Interviewer: The target is a Uma2 family endonuclease from Streptomyces, possibly a single domain of it: MSPTPRGKHVGTIRRLRRQLESRLPSGTAAYEVTSVGMPDDPDDYATPDLVLLPDEWDEGDAWLADPADAVLAGEAISQSEKARDIGQKDGWYAVAGVAALLVIDPRHGTWAPYARPESGSYQERSGGKFGEDVPLPEPPALVVATDSFPRYGTGAVG

The starting design is a 66-residue minibinder: NNLFFNSSGDFKKFMKRVYRVMKKQAEKLGKSEEEVKEIFKKFLEMLPDLKTMEEAFKEADKLLKQ

Predicted structure:
């Protein structure tokens, strides 16, 4: 059983999704808890907290989205997650060819967009702290505000 | 402890991922499938010295570009 506060994790994804949905270009939608498959291996998949896919995804019968159709995957790190597990996740998305990955870390109040997956890793990496705006890579070239994102371990104070 | 290698299934998935990346890069470099297989065998000999997935992909890329 994980001791991670579920409310703050879900709340982070909720805040991210709300900012994206109002500003996404036509034909792109945000999906939560939707699995993305590794090409050529249906037993190898990831379920990002959030993924941007074409609108028509929700009209099909597939349970695994094509990573070539995934514009952005979003992952909020849980309180109990180990650093090694995080490094394996970003590598997975890069190998699959997901165009961009946004990692949000409420443990440290940090964020990191990754882009340009090549040779099993993202070639463009940046980062910042909560309170700074996240410049998402193109597409969608949107800016995500993080001043309202919660931090783990602050619930007893606030 | 590397969660990637906790079971033979995890190791097999890891190996498939490396091979997939090598095939994609090899196509860009004009290498045949037989050349990729030989380079992958060479990569396997280096595998015990690699500690992270990122290191593994970097070394695989170096082998392809030799």
């Amino acid at each position: 059983m994980s001791p991670t506060p579920r409310g703050k994790h879900v709340g982070t994804i909720r805040r991210l999704r709300r900012q994206l949905e109002s500003r996404l270009p036509s034909g792109t939608a945000a999906y939560e808890v939707t699995s993305v498959g590794m090409p050529d291996d249906p037993d190898d998949y990831a379920t990002p907290d959030l993924v941007l896919l074409p609108d028509e995804w929700d009209e099909g019968d597939a349970w695994l989205a094509d990573p070539a159709d995934a514009v952005l995957a979003g992952e909020a790190i849980s309180q109990s997650e180990k650093a090694r597990d995080i490094g394996q996740k970003d590598g997975w998305y890069a190998v699959a060819g997901v165009a961009a990955l946004l990692v949000i870390d409420p443990r440290h109040g940090t964020w990191a967009p990754y882009a340009r997956p090549e040779s099993g890793s993202y070639q463009e990496r940046s980062g910042g702290k909560f309170g700074e705006d996240v410049p998402l890579p193109e597409p969608p070239a949107l800016v995500v505000a993080t001043d309202s994102f919660p931090r783990y371990g602050t619930g007893a104070v606030g | 402890n590397n969660l990637f290698f906790n079971s033979s299934g995890d190791f097999k998935k890891f190996m498939k991922r490396v091979y997939r990346v090598m095939k994609k890069q090899a196509e860009k470099l004009g290498k045949s499938e037989e050349e990729v297989k030989e380079i992958f065998k060479k990569f396997l000999e280096m595998l015990p010295d690699l500690k992270t997935m990122e290191e593994a992909f970097k070394e695989a890329d170096k082998l392809l570009k030799q």

How does it sit on the target?

Designer: These structures are models, so every effect on binding is a prediction, not a measurement. The binder's helix 1 runs along an acidic target loop, where binder Lys16, Arg17 and Arg20 form salt bridges with Asp41, Asp44 and Asp40, respectively, and Lys13 hydrogen-bonds to the backbone of Asp43. Binder Val21, and Phe57 on helix 3, lie against the target's helical Val95 and loop residue Gly120. Binder Gln25 and Asp61 hydrogen-bond to target Ser119.

Interviewer: What happens with Asn1→Gln + Arg17→Ile in the binder?

Designer: This mutant is predicted to destabilize the complex, and its placement becomes uncertain. Arg17 lies against target Met38 and Val95 while pairing with Asp44. Isoleucine offers nonpolar surface but no charge, a plausible cause, though the change at Asn1, a loop residue with no stable target contact, may contribute.

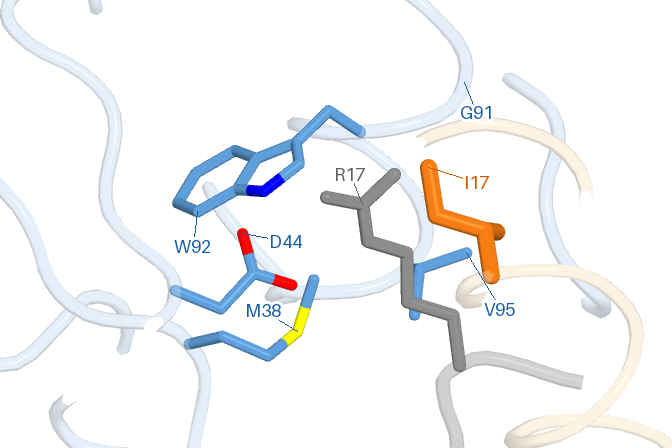
Arg17→Ile near target Met38, Asp44 and Val95, with the old side chain gray, the new one orange and target residues blue. Here and below, any dashes link polar atoms that lie close in one sampled model; the text goes by what most predictions agree on, which may be fewer bonds.

Interviewer: And Phe57→Tyr?

Designer: It is expected to enhance affinity greatly, and becomes the working design. The ring keeps target Val95 and Gly120 and adds Gly91. Glycines leave backbone exposed, which may suit a flat ring with a polar tip. Elsewhere, binder Arg17 gains target Trp92, and binder Arg20 and Glu54 hydrogen-bond to the backbones of Val95 and Gln88, respectively, while Val21 leaves Gly120.

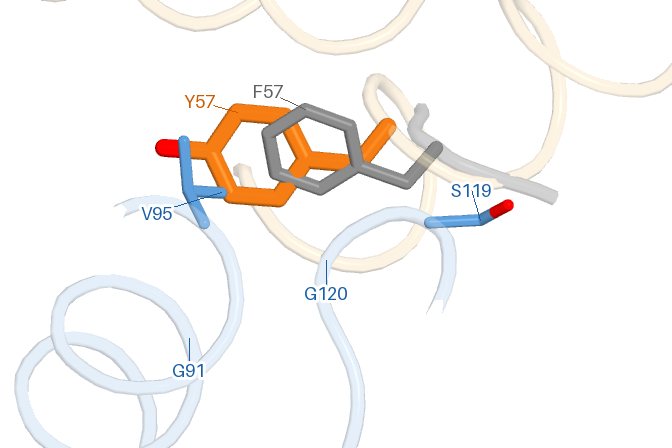
Phe57→Tyr beside target Gly91, Val95 and Gly120.

Interviewer: What about Tyr57→His?

Designer: Histidine is predicted to destabilize the complex severely, leaving no reliable binding arrangement. Its smaller, more polar ring probably cannot cover target Gly91, Val95 and Gly120 as tyrosine does.

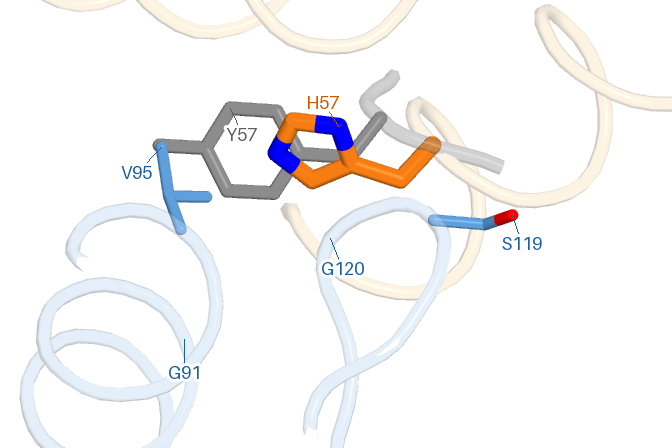
Tyr57→His near target Gly91, Val95 and Gly120.

Interviewer: How does Phe11→Met, in helix 1, fare?

Designer: It is expected to reduce affinity sharply. Neither side chain makes lasting contact with the target, yet binder Tyr57 loses target Gly91. Phe11 may support the binder's own fold, but the contacts do not settle the cause.

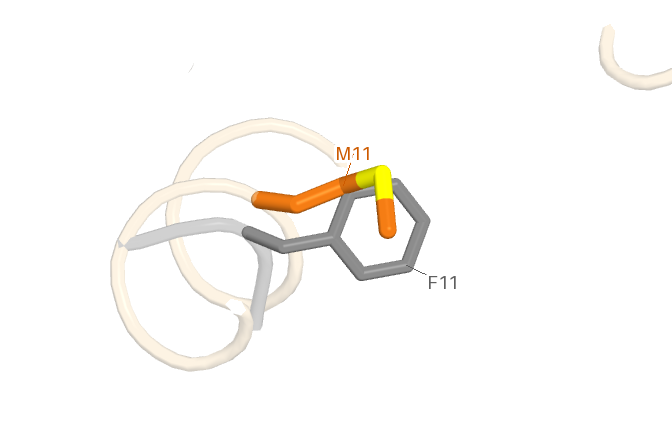
Phe11→Met, with no target residue close enough to draw.

Interviewer: Take Phe4→Glu + Arg17→Leu.

Designer: The pair is predicted to destabilize the complex strongly, and the model cannot place the binder with confidence. Phe4, in a loop, has no regular target partner, whereas Arg17 engages target Met38, Trp92, Val95 and Asp44. Leucine cannot form the Asp44 salt bridge, though either substitution could be responsible.

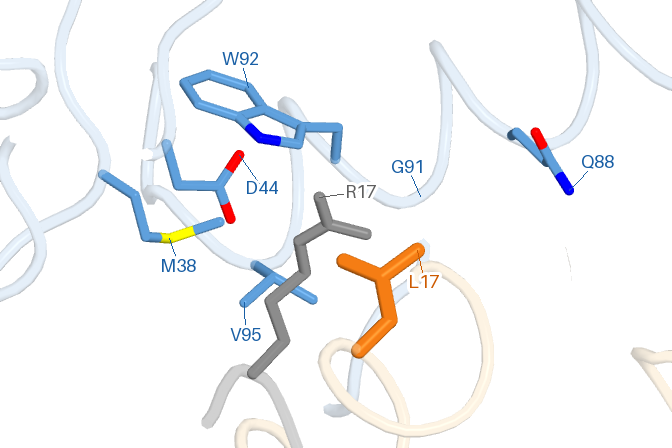
Arg17→Leu near target Met38, Asp44, Trp92 and Val95.

Interviewer: And Phe4→Leu + Glu54→Asp?

Designer: Together they are expected to reduce affinity substantially. Position 4 stays off the target. On helix 3, Glu54 rests against target Gly87 and hydrogen-bonds to the Gln88 backbone, while the shorter aspartate pairs with target Arg125 instead. A new salt bridge does not guarantee a better prediction.

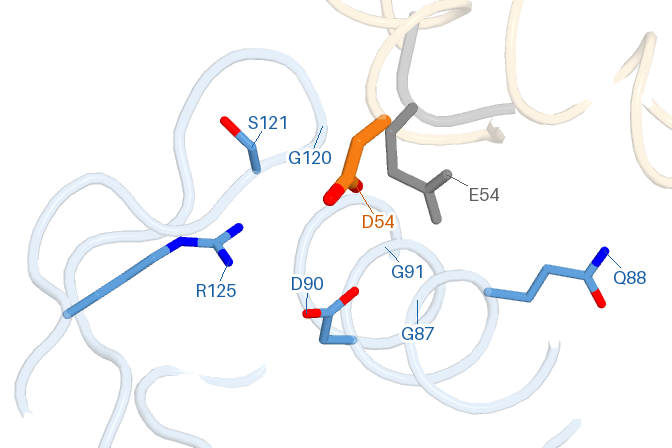
Glu54→Asp among target Gly87, Gln88 and Arg125.

Interviewer: What does Arg17→Glu + Lys58→Glu do?

Designer: It is predicted to destabilize the complex greatly, with no dependable docking. Glutamate puts negative charge where arginine pairs with target Asp44, so repulsion is likely. Lys58, on helix 3, has no consistent target contact, but its reversal also makes the binder more negative.

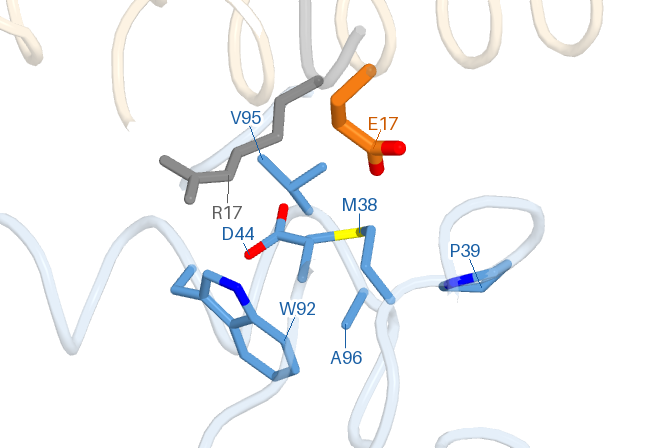
Arg17→Glu laid onto the earlier design's pose, near target Met38, Asp44 and Trp92.

Interviewer: How about Phe4→Asn + Arg20→Tyr + Leu29→Val?

Designer: This mutant is expected to enhance affinity, and all three substitutions enter the working design. Tyr20 keeps arginine's contacts with target Pro39 and Val95 and also lies against Asp40, though the Val95 backbone hydrogen bond goes. A broad ring plausibly suits that proline and valine surface. Binder Lys23 now forms a salt bridge with Asp40, while Arg17 leaves Val95 and Glu54 loses its bond to Gln88. Asn4 only grazes target Arg84, and position 29 stays clear. No single substitution can take the credit.

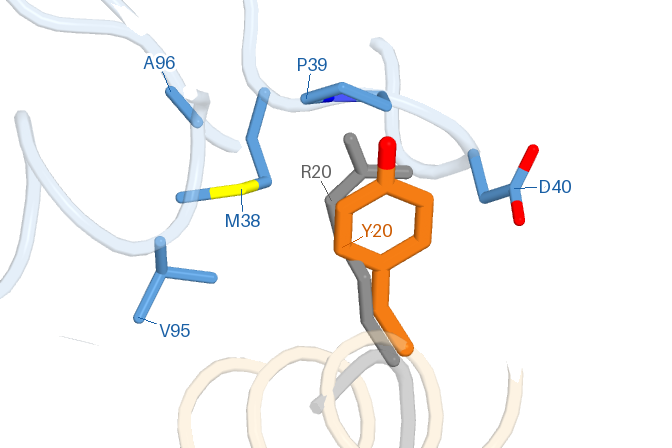
Arg20→Tyr beside target Pro39, Asp40 and Val95.

Interviewer: What comes of Lys13→Thr + Glu54→Val + Tyr57→His?

Designer: They are predicted to destabilize the complex heavily, and the binder's position is unresolved. The substitutions disturb Lys13's hold on target Asp43 and Asp44, the hydrogen bond Glu54 now makes to target Ser121, and Tyr57's cover of Val95 and Gly120. His57 is unfavorable by itself, so this says little about the others.

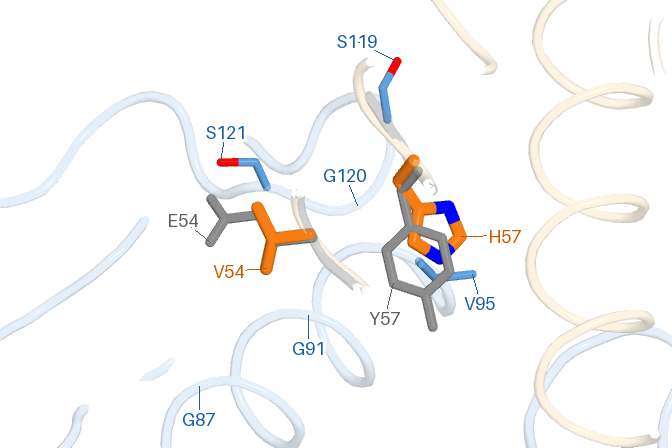
Tyr57→His and Glu54→Val laid onto the earlier design's pose, near target Val95, Gly120 and Ser121.

Interviewer: And Met53→Glu + Glu54→Pro?

Designer: The pair is predicted to stabilize the complex, and both join the working design. Glu53 lies against target Gln88, as methionine does. Pro54 gives up the Ser121 hydrogen bond and just brushes Gly87. These contacts do not explain the gain. Proline may be accommodated, or even help, near the start of helix 3.

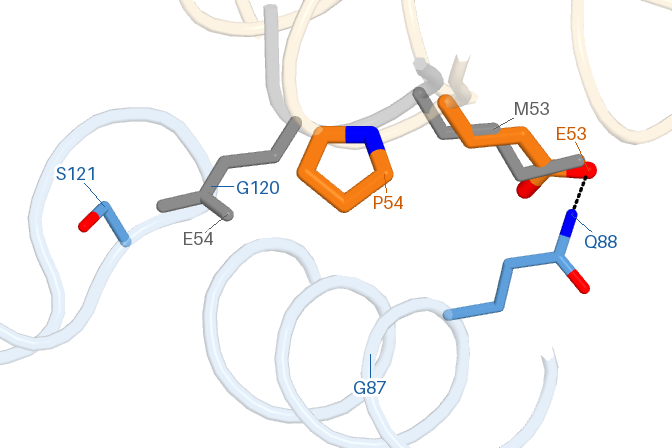
Met53→Glu and Glu54→Pro near target Gly87, Gln88 and Ser121.

Interviewer: What about Glu53→Ala + Tyr57→Trp?

Designer: Here the substitutions are expected to reduce affinity markedly. Alanine no longer reaches target Gln88. Tryptophan keeps Val95 and Gly120 but misses Gly91, which tyrosine touches in the working design. Binder Arg17 trades Trp92 for Val95, Tyr20 loses Val95, and Lys13 no longer rests against Asp43. The bulkier ring may shift the whole binder, but it is not tested alone.

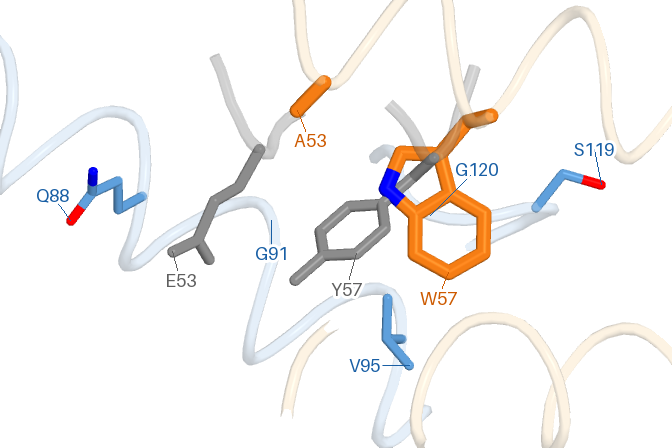
Glu53→Ala and Tyr57→Trp beside target Gln88, Gly91 and Val95.

Interviewer: How does Lys13→Arg + Lys23→His + Tyr57→His fare?

Designer: It is predicted to destabilize the complex considerably. Arg13 keeps target Asp44 but loses Asp43, His23 drops the Asp40 salt bridge, and His57 misses Gly91. Binder Tyr20 and Glu53 also lose Val95 and Gln88, respectively, although Arg17 regains Val95. With His57 present, the costs of the lysine changes are unclear.

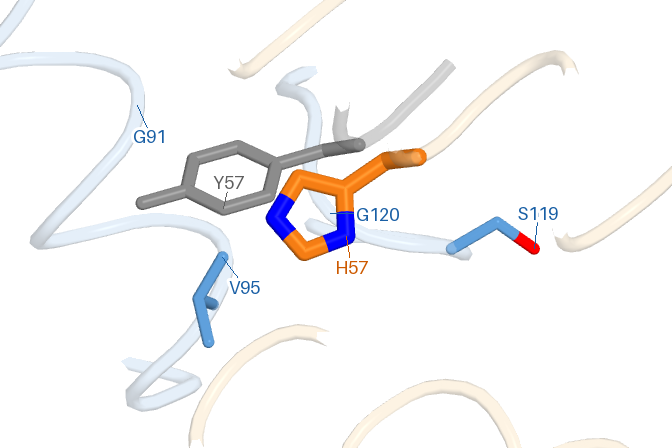
Tyr57→His against target Val95 and Gly120, with Gly91 nearby.

Interviewer: And Lys13→Asn alone?

Designer: That is expected to reduce affinity. Asparagine preserves the hydrogen bond to the target's Asp43 backbone and the contact with Asp44, but no longer lies along Asp43. Binder Arg17 gains packing against Asp44. Lysine's length and positive charge probably suit this acidic loop beyond the hydrogen bond itself.

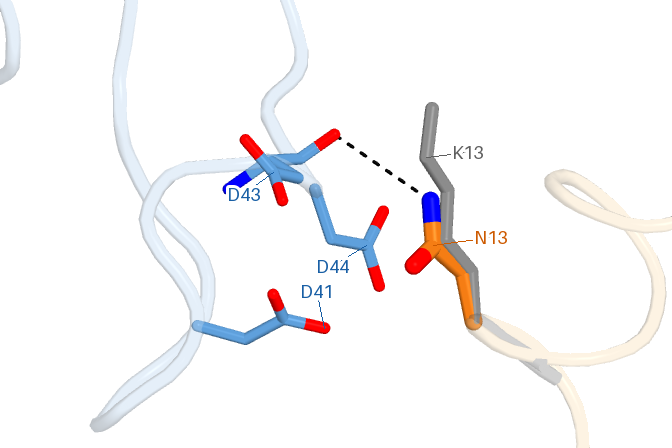
Lys13→Asn beside target Asp41, Asp43 and Asp44.

Interviewer: Take Lys23→Leu + Glu53→Asp + Pro54→Ala.

Designer: This combination is predicted to destabilize the complex by a wide margin. Leucine forfeits the salt bridge to target Asp40, the shorter Asp53 scarcely reaches Gln88, and Ala54 loses proline's faint touch on Gly87. Both contacting helices give something up, and the effects cannot be separated.

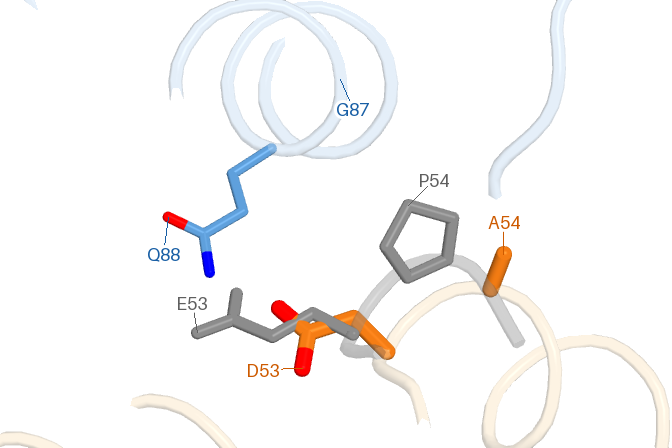
Glu53→Asp and Pro54→Ala near target Gly87 and Gln88.

Interviewer: What happens with Lys23→Ile + Lys28→Gln + Tyr57→Phe?

Designer: They are expected to reduce affinity steeply. Ile23 cannot pair with target Asp40, and Phe57 keeps Val95 and Gly120 but loses Gly91. Position 28, on helix 1, stays away from the target. Binder Arg17 swaps Trp92 for Val95, Tyr20 leaves Val95, and Glu53 leaves Gln88, while Gln25 gains a hydrogen bond to target Ser119. Losing tyrosine's hydroxyl may partly undo its earlier benefit.

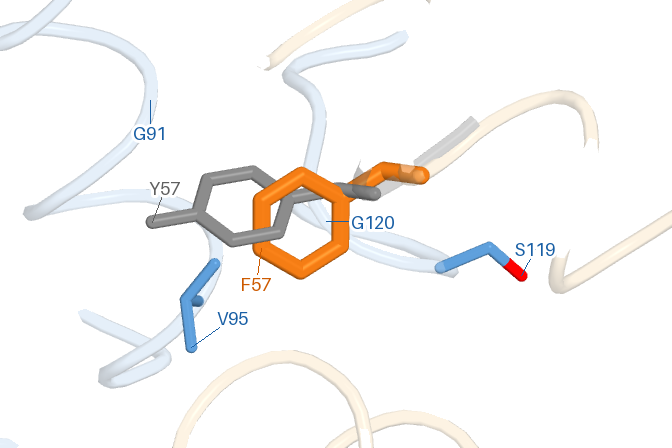
Tyr57→Phe beside target Gly91, Val95 and Gly120.

Interviewer: And Val29→Leu + Glu53→Gln + Tyr57→Phe?

Designer: This mutant is predicted to destabilize the complex, though less drastically. Leu29, like valine, stays off the target, Gln53 loses target Gln88, and Phe57 again misses Gly91. Binder Arg17, Tyr20 and Gln25 shift as in the previous mutant, pointing to the shared Phe57. Keeping Lys23 might explain the smaller penalty, but other positions differ too.

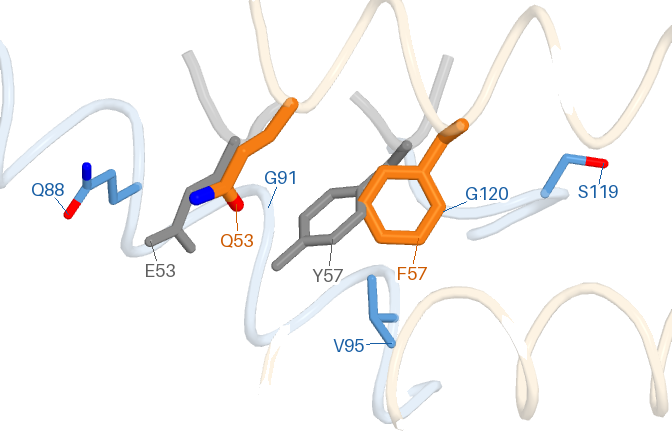
Glu53→Gln and Tyr57→Phe near target Gln88, Gly91 and Val95.

Interviewer: How about Arg17→Leu + Lys23→Pro + Tyr57→His?

Designer: These are expected to reduce affinity severely, and no trustworthy arrangement emerges. They remove the charges that pair with target Asp44 and Asp40 and shrink the ring over Val95. Proline may also distort helix 1.

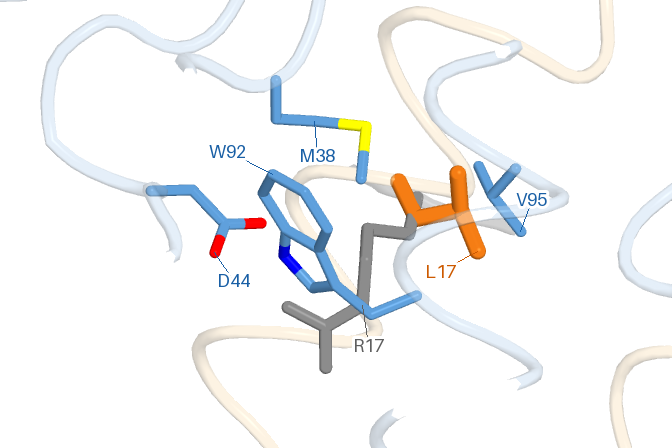
Arg17→Leu laid onto the earlier design's pose, near target Met38, Asp44 and Trp92.

Interviewer: And Tyr20→Pro?

Designer: It is predicted to destabilize the complex profoundly, leaving the docking in doubt. The ring against target Pro39, Asp40 and Val95 disappears. Proline also lacks the backbone hydrogen donor needed in mid-helix, so it probably disrupts helix 1.

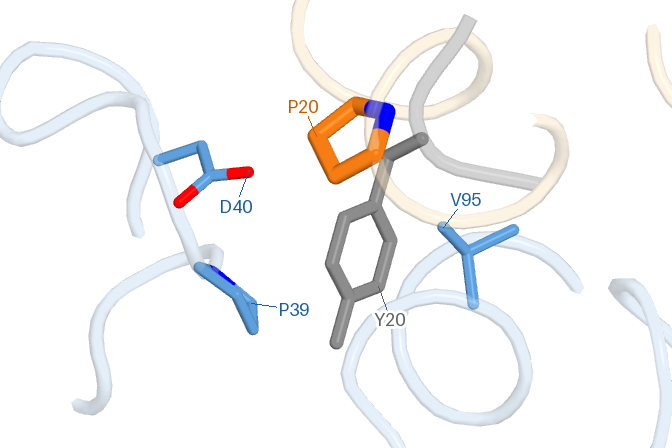
Tyr20→Pro laid onto the earlier design's pose, near target Pro39, Asp40 and Val95.

Interviewer: Which design comes out best overall?

Designer: The one carrying Phe4→Asn + Arg20→Tyr + Leu29→Val + Met53→Glu + Glu54→Pro + Phe57→Tyr. Together these are expected to enhance affinity greatly over the start, with a confidently modeled interface. Its sequence is: NNLNFNSSGDFKKFMKRVYYVMKKQAEKVGKSEEEVKEIFKKFLEMLPDLKTEPEAYKEADKLLKQ

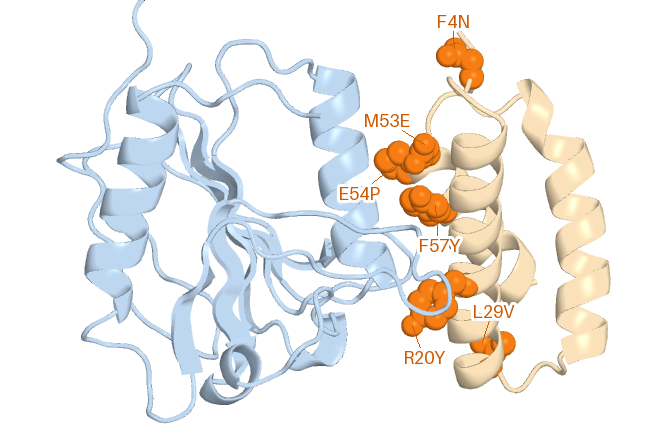
The final complex, with the target pale blue, the binder pale orange and side chains that differ from the start as orange spheres.

Interviewer: So what does this target want from a binder?

Designer: The predictions favor long, positive side chains along the target's acidic loop: binder Lys13 at Asp43 and Asp44, Lys16 at Asp41, Lys23 at Asp40, and Arg17 at Asp44, where it also lies against Met38 and Trp92. Around target Val95 they favor tyrosines, with Tyr57 spanning Gly91 to Gly120 and Tyr20 reaching Pro39. Binder Val21 adds nonpolar contact there, Asp61 hydrogen-bonds to target Ser119, and Glu53, beside Pro54, reaches target Gln88.

The clearest evidence is for Tyr57 and Lys13, which are changed alone. Support for Arg17, Lys23 and Glu53 comes from combined substitutions, and Lys16, Val21 and Asp61 are never varied. The predictions argue against other rings at 57, neutral or acidic residues in place of those positive charges, proline in the middle of helix 1, and assuming that a residue off the interface, such as Phe11, is free to change.